# Shaping an antibody against a Planctomycetota integrase

A tryptophan projects from a helix of the target, an integrase from Planctomycetota, offering a broad ring among charged and polar neighbours. The starting binder, an antibody Fv, meets it with loops from both chains.

Target sequence: MKKHEWREKTEDGGVRLVTATRHAGKWALQSRLKSEMEWTKFPTIPLEDLEALREVIWNKYQRSRVPHGHVLEIDQLIERAKN

Starting design: VH: QVQLVQSGAEVKKPGSSVKVSCKASGGSLRRLTLGWVRQAPGQGLEWVGSVLRVTDDTNYARKFQGRVTITADKSSNIAYMELTSLRFEDTAVYYCARFGPPTPDSSNPNKYKPNEVWGQGTTVTVSS VL: QSALTQPPSASGSPGQSVTISCTGTYNDVGNQNFVSWYQQHAGKVPKLMIFEVSKRASGVPDRFSGSKSGNTASLTVSGLQAEDEADYYCSSIDNSNGHYVFGGGTKLTVL

This is the structural model for those sequences.
Amino acid sequence: MKKHEWREKTEDGGVRLVTATRHAGKWALQSRLKSEMEWTKFPTIPLEDLEALREVIWNKYQRSRVPHGHVLEIDQLIERAKN
Amino acid sequence: QVQLVQSGAEVKKPGSSVKVSCKASGGSLRRLTLGWVRQAPGQGLEWVGSVLRVTDDTNYARKFQGRVTITADKSSNIAYMELTSLRFEDTAVYYCARFGPPTPDSSNPNKYKPNEVWGQGTTVTVSS
Amino acid sequence: QSALTQPPSASGSPGQSVTISCTGTYNDVGNQNFVSWYQQHAGKVPKLMIFEVSKRASGVPDRFSGSKSGNTASLTVSGLQAEDEADYYCSSIDNSNGHYVFGGGTKLTVL
Repeated sequence: MKKHEWREKTEDGGVRLVTATRHAGKWALQSRLKSEMEWTKFPTIPLEDLEALREVIWNKYQRSRVPHGHVLEIDQLIERAKN
Repeated sequence: QVQLVQSGAEVKKPGSSVKVSCKASGGSLRRLTLGWVRQAPGQGLEWVGSVLRVTDDTNYARKFQGRVTITADKSSNIAYMELTSLRFEDTAVYYCARFGPPTPDSSNPNKYKPNEVWGQGTTVTVSS
Repeated sequence: QSALTQPPSASGSPGQSVTISCTGTYNDVGNQNFVSWYQQHAGKVPKLMIFEVSKRASGVPDRFSGSKSGNTASLTVSGLQAEDEADYYCSSIDNSNGHYVFGGGTKLTVL
């Protein structure tokens, strides 16, 4: 299982925590506002989150921390999300 | 089209600091790898450092470690490079650049497009 | 010094081919495929020509090509034209630390 985490500032100044995981070739994503207790799971990963994930895993790929195949999987998910 | 527009030329004294800004238009800096590259007069390109905006992870060239800080204001879409303890040899044009990964073409996913944009450069002159 | 090594100059006549070398180490050229080439005309910002060793950026003519063998990357300009007169820089990423590195540059003169 591979785990990728980041945080981003929301428009109202809050913080959104994001966790993406890969298990058995399948990607899952959840997020939570830092001010809240519960995580939201996404049955279909939103396009904006897929694009953020791609930036994170590309940086890791350049440092040999993840295989190129993970980048290709995310690119396929991005393409499907645009359709 | 994303464009990177940098702040104006600066003249600084040795020992002082400079902070150069880089504003994105036509796109967001929120999820980009943003780098800074400098070029002294008559010299080649030299990487200063970069930040991955998604995680705010920074990476600085060894030569600049301890003197450079790269930051970004996600709400205003502006990134900054601050260089301290300026020396005469820091006189250069400083570029910001987005070194984004190649992206698939939405109409042909087997083809990739580079996702790289350079600012116009900011001349920093260090003189007494 | 971790800079990539390029010849300081190269030249050719119109219509000829010129190859510019870029030599680094195993960690920045030999074991990975993130070599890029930039063209810089005097007083202008650098323009990306080649990325990922051999891929042409948008709008770059087919006469620009890139390759790699061992720890050396190469940019070949065929059918040399006057507008190709510029400085050319290679760049890569050192796999061990994630640092970007540039070559010292090559001034290409069209005779």

The structures and outcomes described here are computed predictions, plausible but unverified by measurement. Numbering runs sequentially along each chain. Each variant is built on, and compared with, the best design so far, called the incumbent.

## Variant 1

Heavy-chain P102I accompanies light-chain G98S. Pro102, in CDR-H3, rests on target Trp58 and hydrogen-bonds through its backbone to target Arg54; Gly98, in CDR-L3, grazes target Arg63. What follows for predicted binding is severe impairment. No reliable complex emerges, so the cause is unclear.

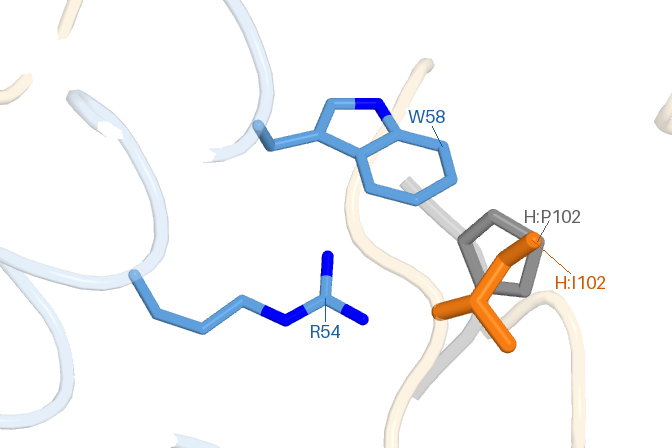
Heavy-chain P102I, with the old side chain gray, the new one orange, and target Arg54 and Trp58 blue. Only one of the repeated predictions is pictured each time, with dashes for its possible hydrogen bonds; some don't hold up in repeat predictions, and the text doesn't count them.

## Variant 2

Heavy-chain P101V replaces a CDR-H3 proline lying against target Arg54, Glu55 and Trp58. Against the incumbent, it likely ties on modelled binding. Valine only brushes Trp58, suggesting that the proline's packing is dispensable here. The starting design stays.

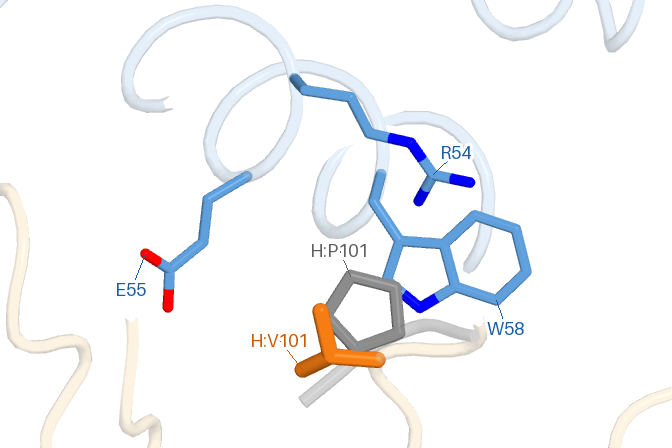
Heavy-chain P101V beside target Arg54, Glu55 and Trp58.

## Variant 3

Heavy-chain P101L and D105Y change the same proline and a CDR-H3 aspartate without lasting target contact. The computed binding outcome is a loss. The binder's placement is uncertain, and neither mutation can be singled out.

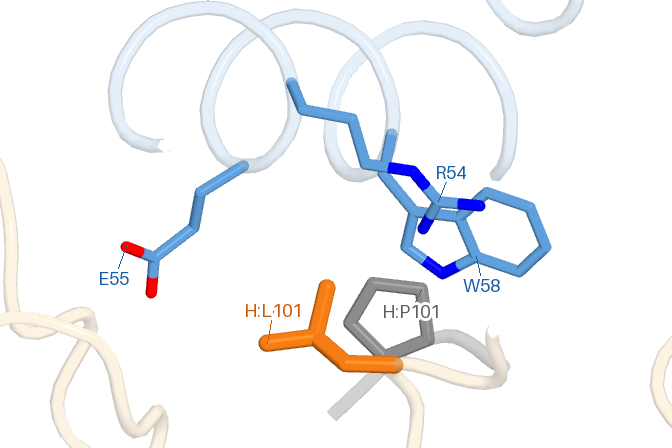
Heavy-chain P101L beside target Arg54, Glu55 and Trp58.

## Variant 4

Heavy-chain T55L and P104Q alter a CDR-H2 threonine touching target Trp6 and a CDR-H3 proline touching target Asp75. The pair is predicted to render the binder less potent. Without a dependable structure, either site could be responsible.

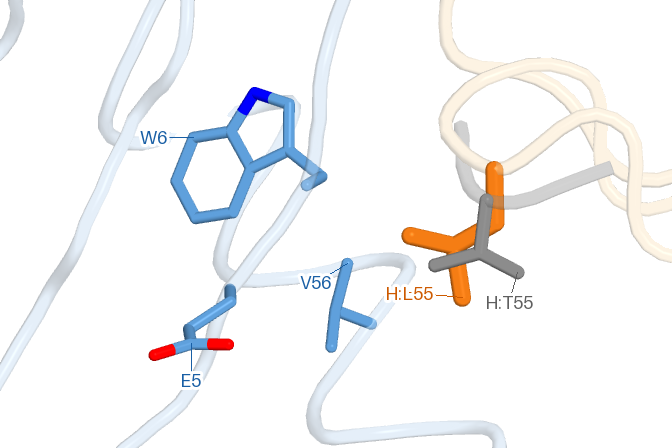
Heavy-chain T55L near target Glu5, Trp6 and Val56.

## Variant 5

Heavy-chain P102A and S106A replace the proline contacting target Arg54 and Trp58 and a CDR-H3 serine with no steady partner. What follows for expected binding is impairment, with no settled pose. Both variants lacking Pro102 lose, hinting that its rigid ring shapes the loop, though neither isolates it.

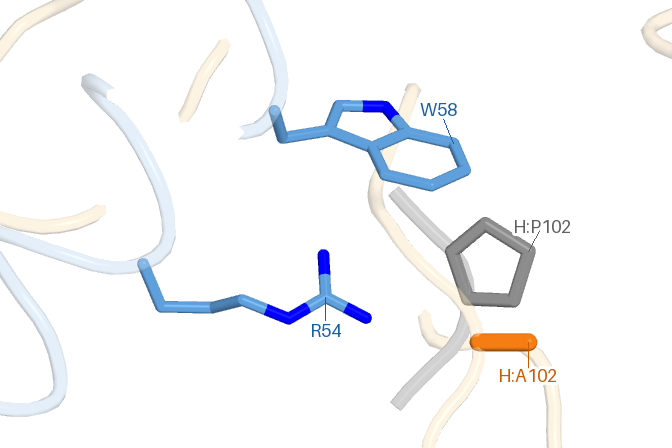
Heavy-chain P102A beside target Arg54 and Trp58.

## Variant 6

Light-chain Q32Y replaces a CDR-L1 glutamine that makes no persistent target contact. Against the incumbent, it wins on predicted binding by a wide margin and is carried forward.

Tyr32 lies against target Tyr61 and hydrogen-bonds to target Ser64, so its ring and hydroxyl both appear useful at this helix end. Light-chain Asn95 switches from Ser64 to the backbone of target Gln62, light-chain Tyr100 also bonds to Gln62, and heavy-chain Arg98 gains a salt bridge with target Glu55.

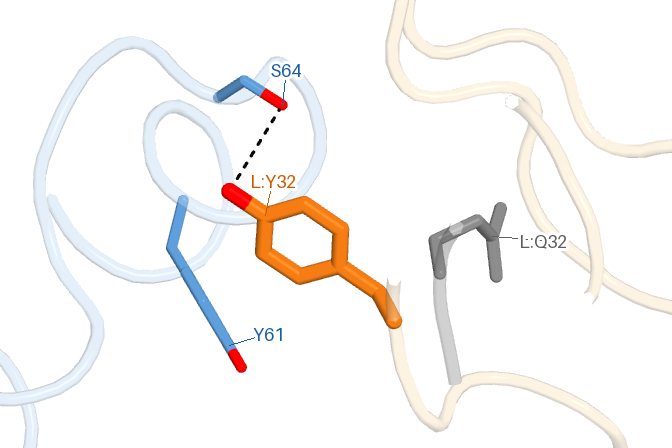
Light-chain Q32Y beside target Tyr61 and Ser64.

## Variant 7

Heavy-chain P101V returns on the new incumbent, where the proline still touches target Arg54, Glu55 and Trp58. The modelled binding outcome is a loss. Valine keeps only Trp58, but similar thinning produces a tie in variant 2, so contacts alone do not explain this result.

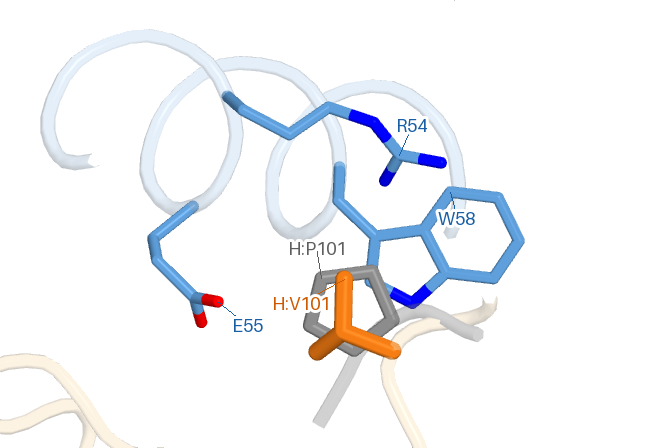
Heavy-chain P101V with target Arg54, Glu55 and Trp58.

## Variant 8

Heavy-chain R30Y accompanies light-chain N95S. Arg30, in CDR-H1, forms a salt bridge with target Glu8; Asn95, in CDR-L3, bonds to the backbone of target Gln62. Together they are expected to render the binder more potent, and both are kept.

Tyr30 merely skims target Arg7, Glu8 and Lys9, while the Ser95 backbone bonds to target Ser64. Heavy-chain Thr33 gains hydrogen bonds to target Glu55 and Asn59, which may outweigh contacts shed by heavy-chain Arg31 and Leu52. Neither mutation can take sole credit.

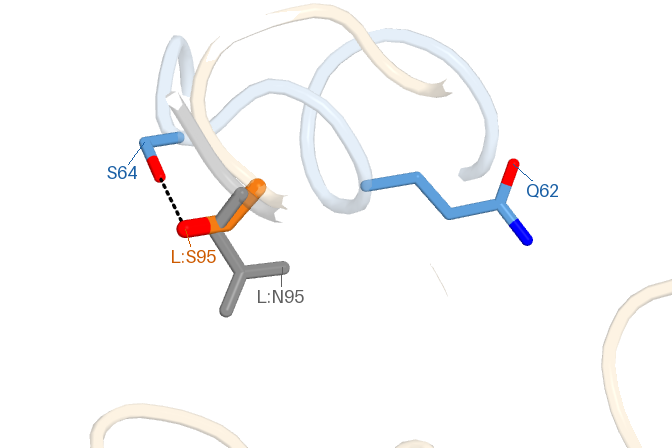
Light-chain N95S beside target Gln62 and Ser64.

## Variant 9

Heavy-chain P101V now replaces a proline that touches target Arg54 and Trp58 and bonds to Arg54 through its backbone. No net effect on binding is predicted, and the incumbent stays. Valine retains Trp58, which perhaps suffices here, while heavy-chain Tyr112 loses its hydrogen bond to target Asp75.

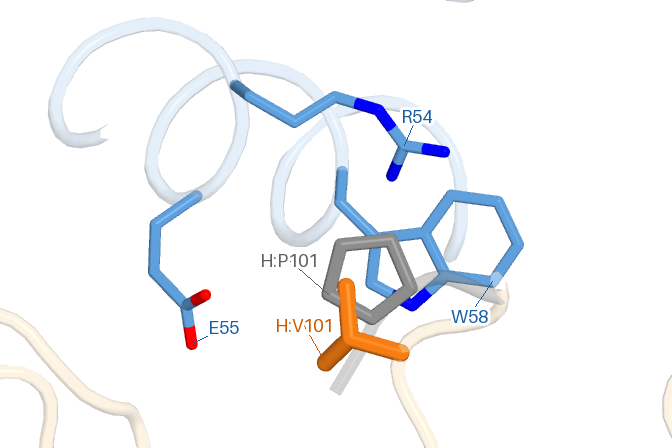
Heavy-chain P101V near target Arg54, Glu55 and Trp58.

## Variant 10

Light-chain F34T replaces a CDR-L1 phenylalanine nestled against target Tyr61 and Gln62. Against the incumbent, it loses heavily on computed binding. No trustworthy pose remains; threonine is probably too small to supply the ring's packing surface.

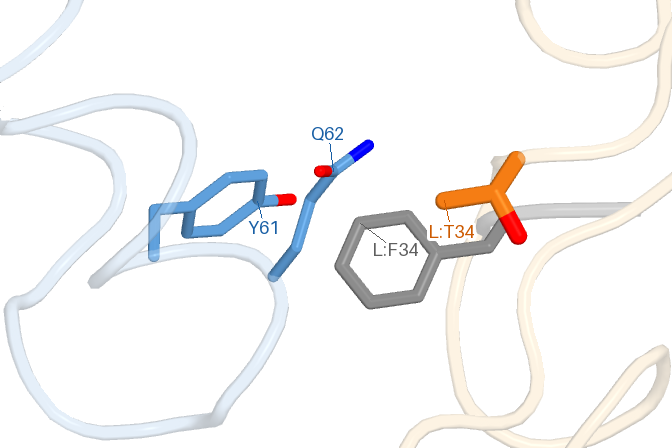
Light-chain F34T beside target Tyr61 and Gln62.

## Variant 11

Heavy-chain F99M changes a CDR-H3 residue grazing target Glu55, and light-chain F34S changes the ring against target Tyr61 and Gln62. The predicted binding outcome is a large loss. The complex is unresolved, but variant 10 suggests that removing Phe34 is explanation enough.

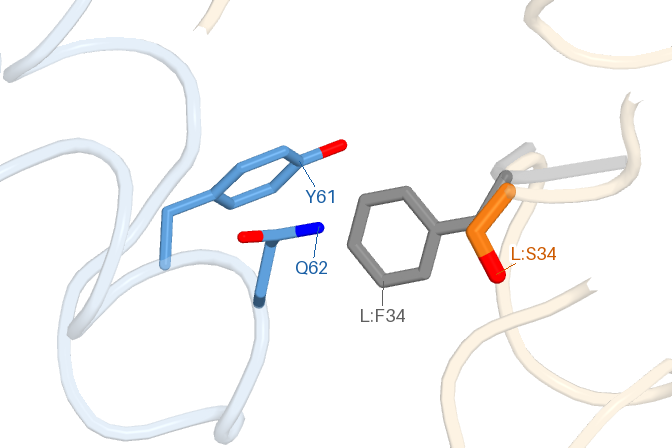
Light-chain F34S beside target Tyr61 and Gln62.

## Variant 12

Heavy-chain V54I joins heavy-chain P101V. Val54, in CDR-H2, touches target Trp6 and pairs backbone to backbone with target Arg7; Pro101 contacts target Arg54 and Trp58. The mutations are predicted to render the binder more potent, and both enter the incumbent.

Ile54 preserves its predecessor's contacts, Val101 keeps Trp58, and heavy-chain Tyr112 again releases target Asp75. Since P101V alone ties on this background, V54I probably supplies the gain, alone or in combination. Its extra carbon may fill space beside the target strand, although no new contact confirms this.

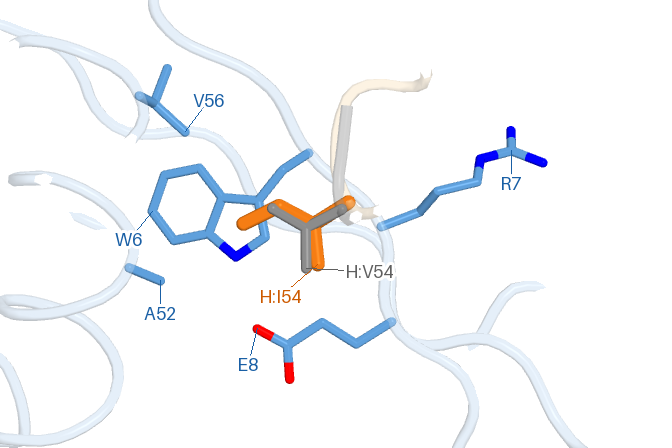
Heavy-chain V54I among target Trp6, Arg7, Glu8, Ala52 and Val56.

## Variant 13

Heavy-chain L32P changes a CDR-H1 leucine that scarcely reaches target Glu55. What follows for modelled binding is severe impairment. Proline's contact is equally faint, but heavy-chain Thr33 loses its hydrogen bonds to Glu55. The loop probably shifts, and new contacts from heavy-chain Tyr30 and Arg31 do not appear to compensate.

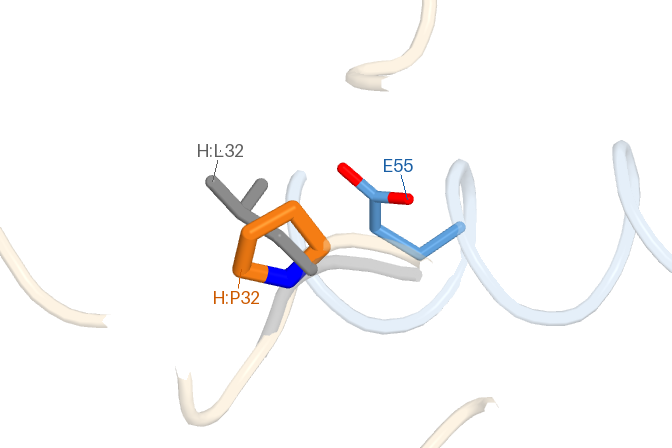
Heavy-chain L32P beside target Glu55.

## Variant 14

Heavy-chain L52I and R98F replace a CDR-H2 leucine against target Glu55 and Val56 and the CDR-H3 arginine paired with Glu55. Against the incumbent, they lose badly on expected binding, leaving no credible pose. Phenylalanine cannot form a salt bridge, a plausible cause, though isoleucine's different branching may contribute.

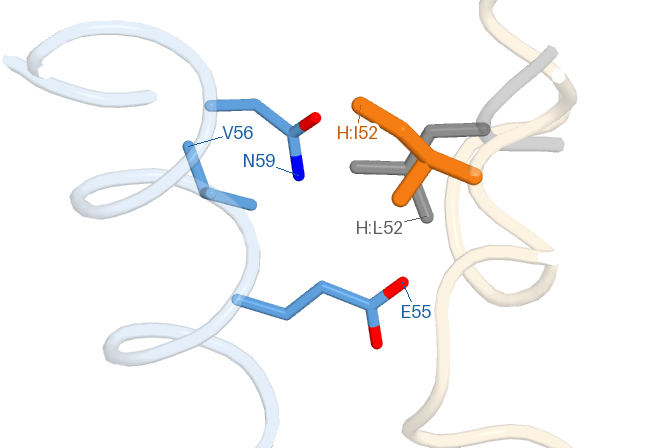
Heavy-chain L52I near target Glu55, Val56 and Asn59.

## Variant 15

Light-chain Y32M and F34A replace the rings against target Tyr61, which also contact target Ser64 and Gln62, respectively. The computed binding outcome is a large loss.

Met32 touches Tyr61 and Gln62 but lacks the Ser64 bond, while Ala34 meets target Trp58. Heavy-chain Val101 leaves Trp58 and heavy-chain Arg98 loses its salt bridge, suggesting that the rings together help seat the whole binder.

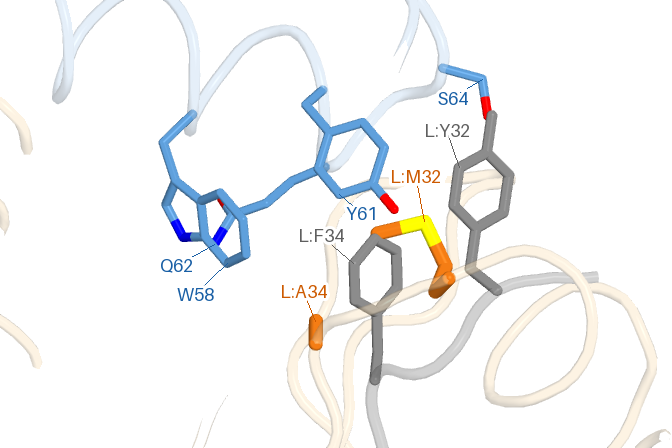
Light-chain Y32M and F34A with target Trp58, Tyr61, Gln62 and Ser64.

## Variant 16

Light-chain Y100W replaces a CDR-L3 tyrosine hydrogen-bonded to target Gln62. It is predicted to leave the binder about equally potent and is not kept. Tryptophan only brushes Gln62, but light-chain Phe34 gains packing against target Trp58, possibly offsetting the missing bond.

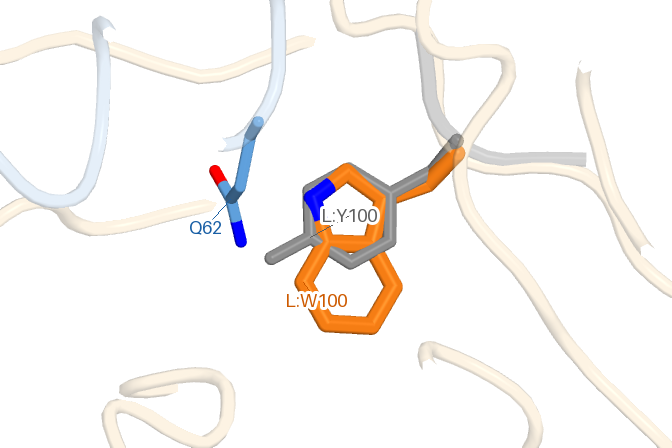
Light-chain Y100W beside target Gln62.

## Variant 17

Heavy-chain L32Y changes the leucine at the fringe of target Glu55. What follows for predicted binding is impairment. Tyrosine presses against Glu55 and other contacts appear, yet heavy-chain Thr33 loses its bonds to target Glu55 and Asn59. As with proline, replacing the leucine seems to displace its neighbour.

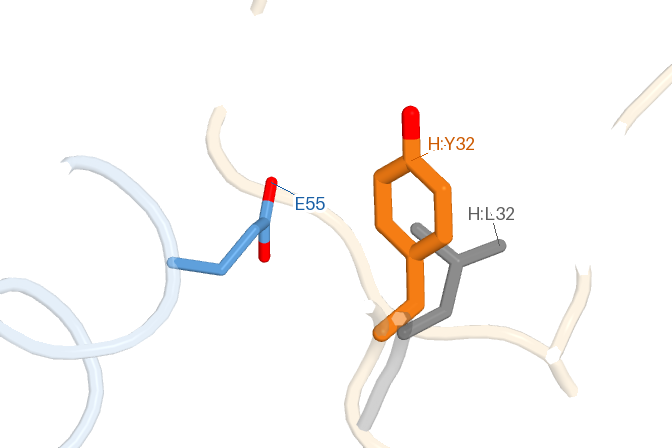
Heavy-chain L32Y beside target Glu55.

## The resulting design

Variant 12 is the overall best, with predicted binding far better than the start and a confidently modelled interface. It carries heavy-chain R30Y, V54I and P101V and light-chain Q32Y and N95S.

Final sequence: VH: QVQLVQSGAEVKKPGSSVKVSCKASGGSLYRLTLGWVRQAPGQGLEWVGSVLRITDDTNYARKFQGRVTITADKSSNIAYMELTSLRFEDTAVYYCARFGVPTPDSSNPNKYKPNEVWGQGTTVTVSS VL: QSALTQPPSASGSPGQSVTISCTGTYNDVGNYNFVSWYQQHAGKVPKLMIFEVSKRASGVPDRFSGSKSGNTASLTVSGLQAEDEADYYCSSIDSSNGHYVFGGGTKLTVL

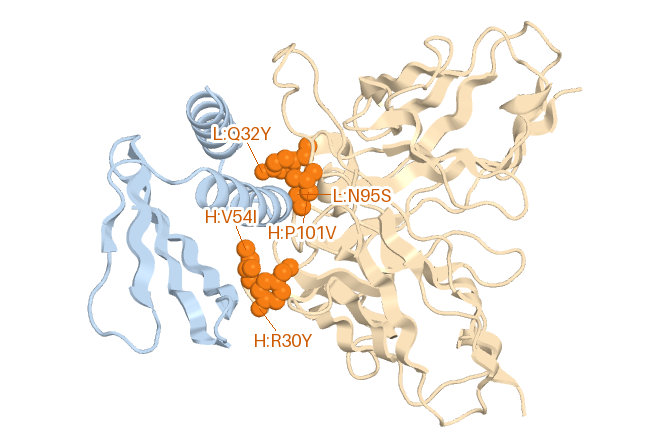
The final complex, with the target pale blue, the binder pale orange and side chains differing from the start as orange spheres.

## What this target wants

Around target Tyr61, Gln62 and Ser64, the predictions favor aromatic side chains: tyrosine at light-chain 32, for packing and hydrogen bonding, and phenylalanine at light-chain 34. At target Glu55 they favor polar partners, with a positive charge at heavy-chain 98 and a hydroxyl at heavy-chain 33.

The target's tryptophans appear to suit compact hydrophobic residues. Heavy-chain Ile54 covers Trp6, while heavy-chain Pro102 meets Trp58 alongside proline or, depending on background, valine at 101.

The predictions argue against shrinking light-chain Phe34 and, less certainly, against removing heavy-chain Pro102 or Arg98. They also disfavor proline or tyrosine in place of heavy-chain Leu32, which hardly touches the target but seems to position a neighbour that does.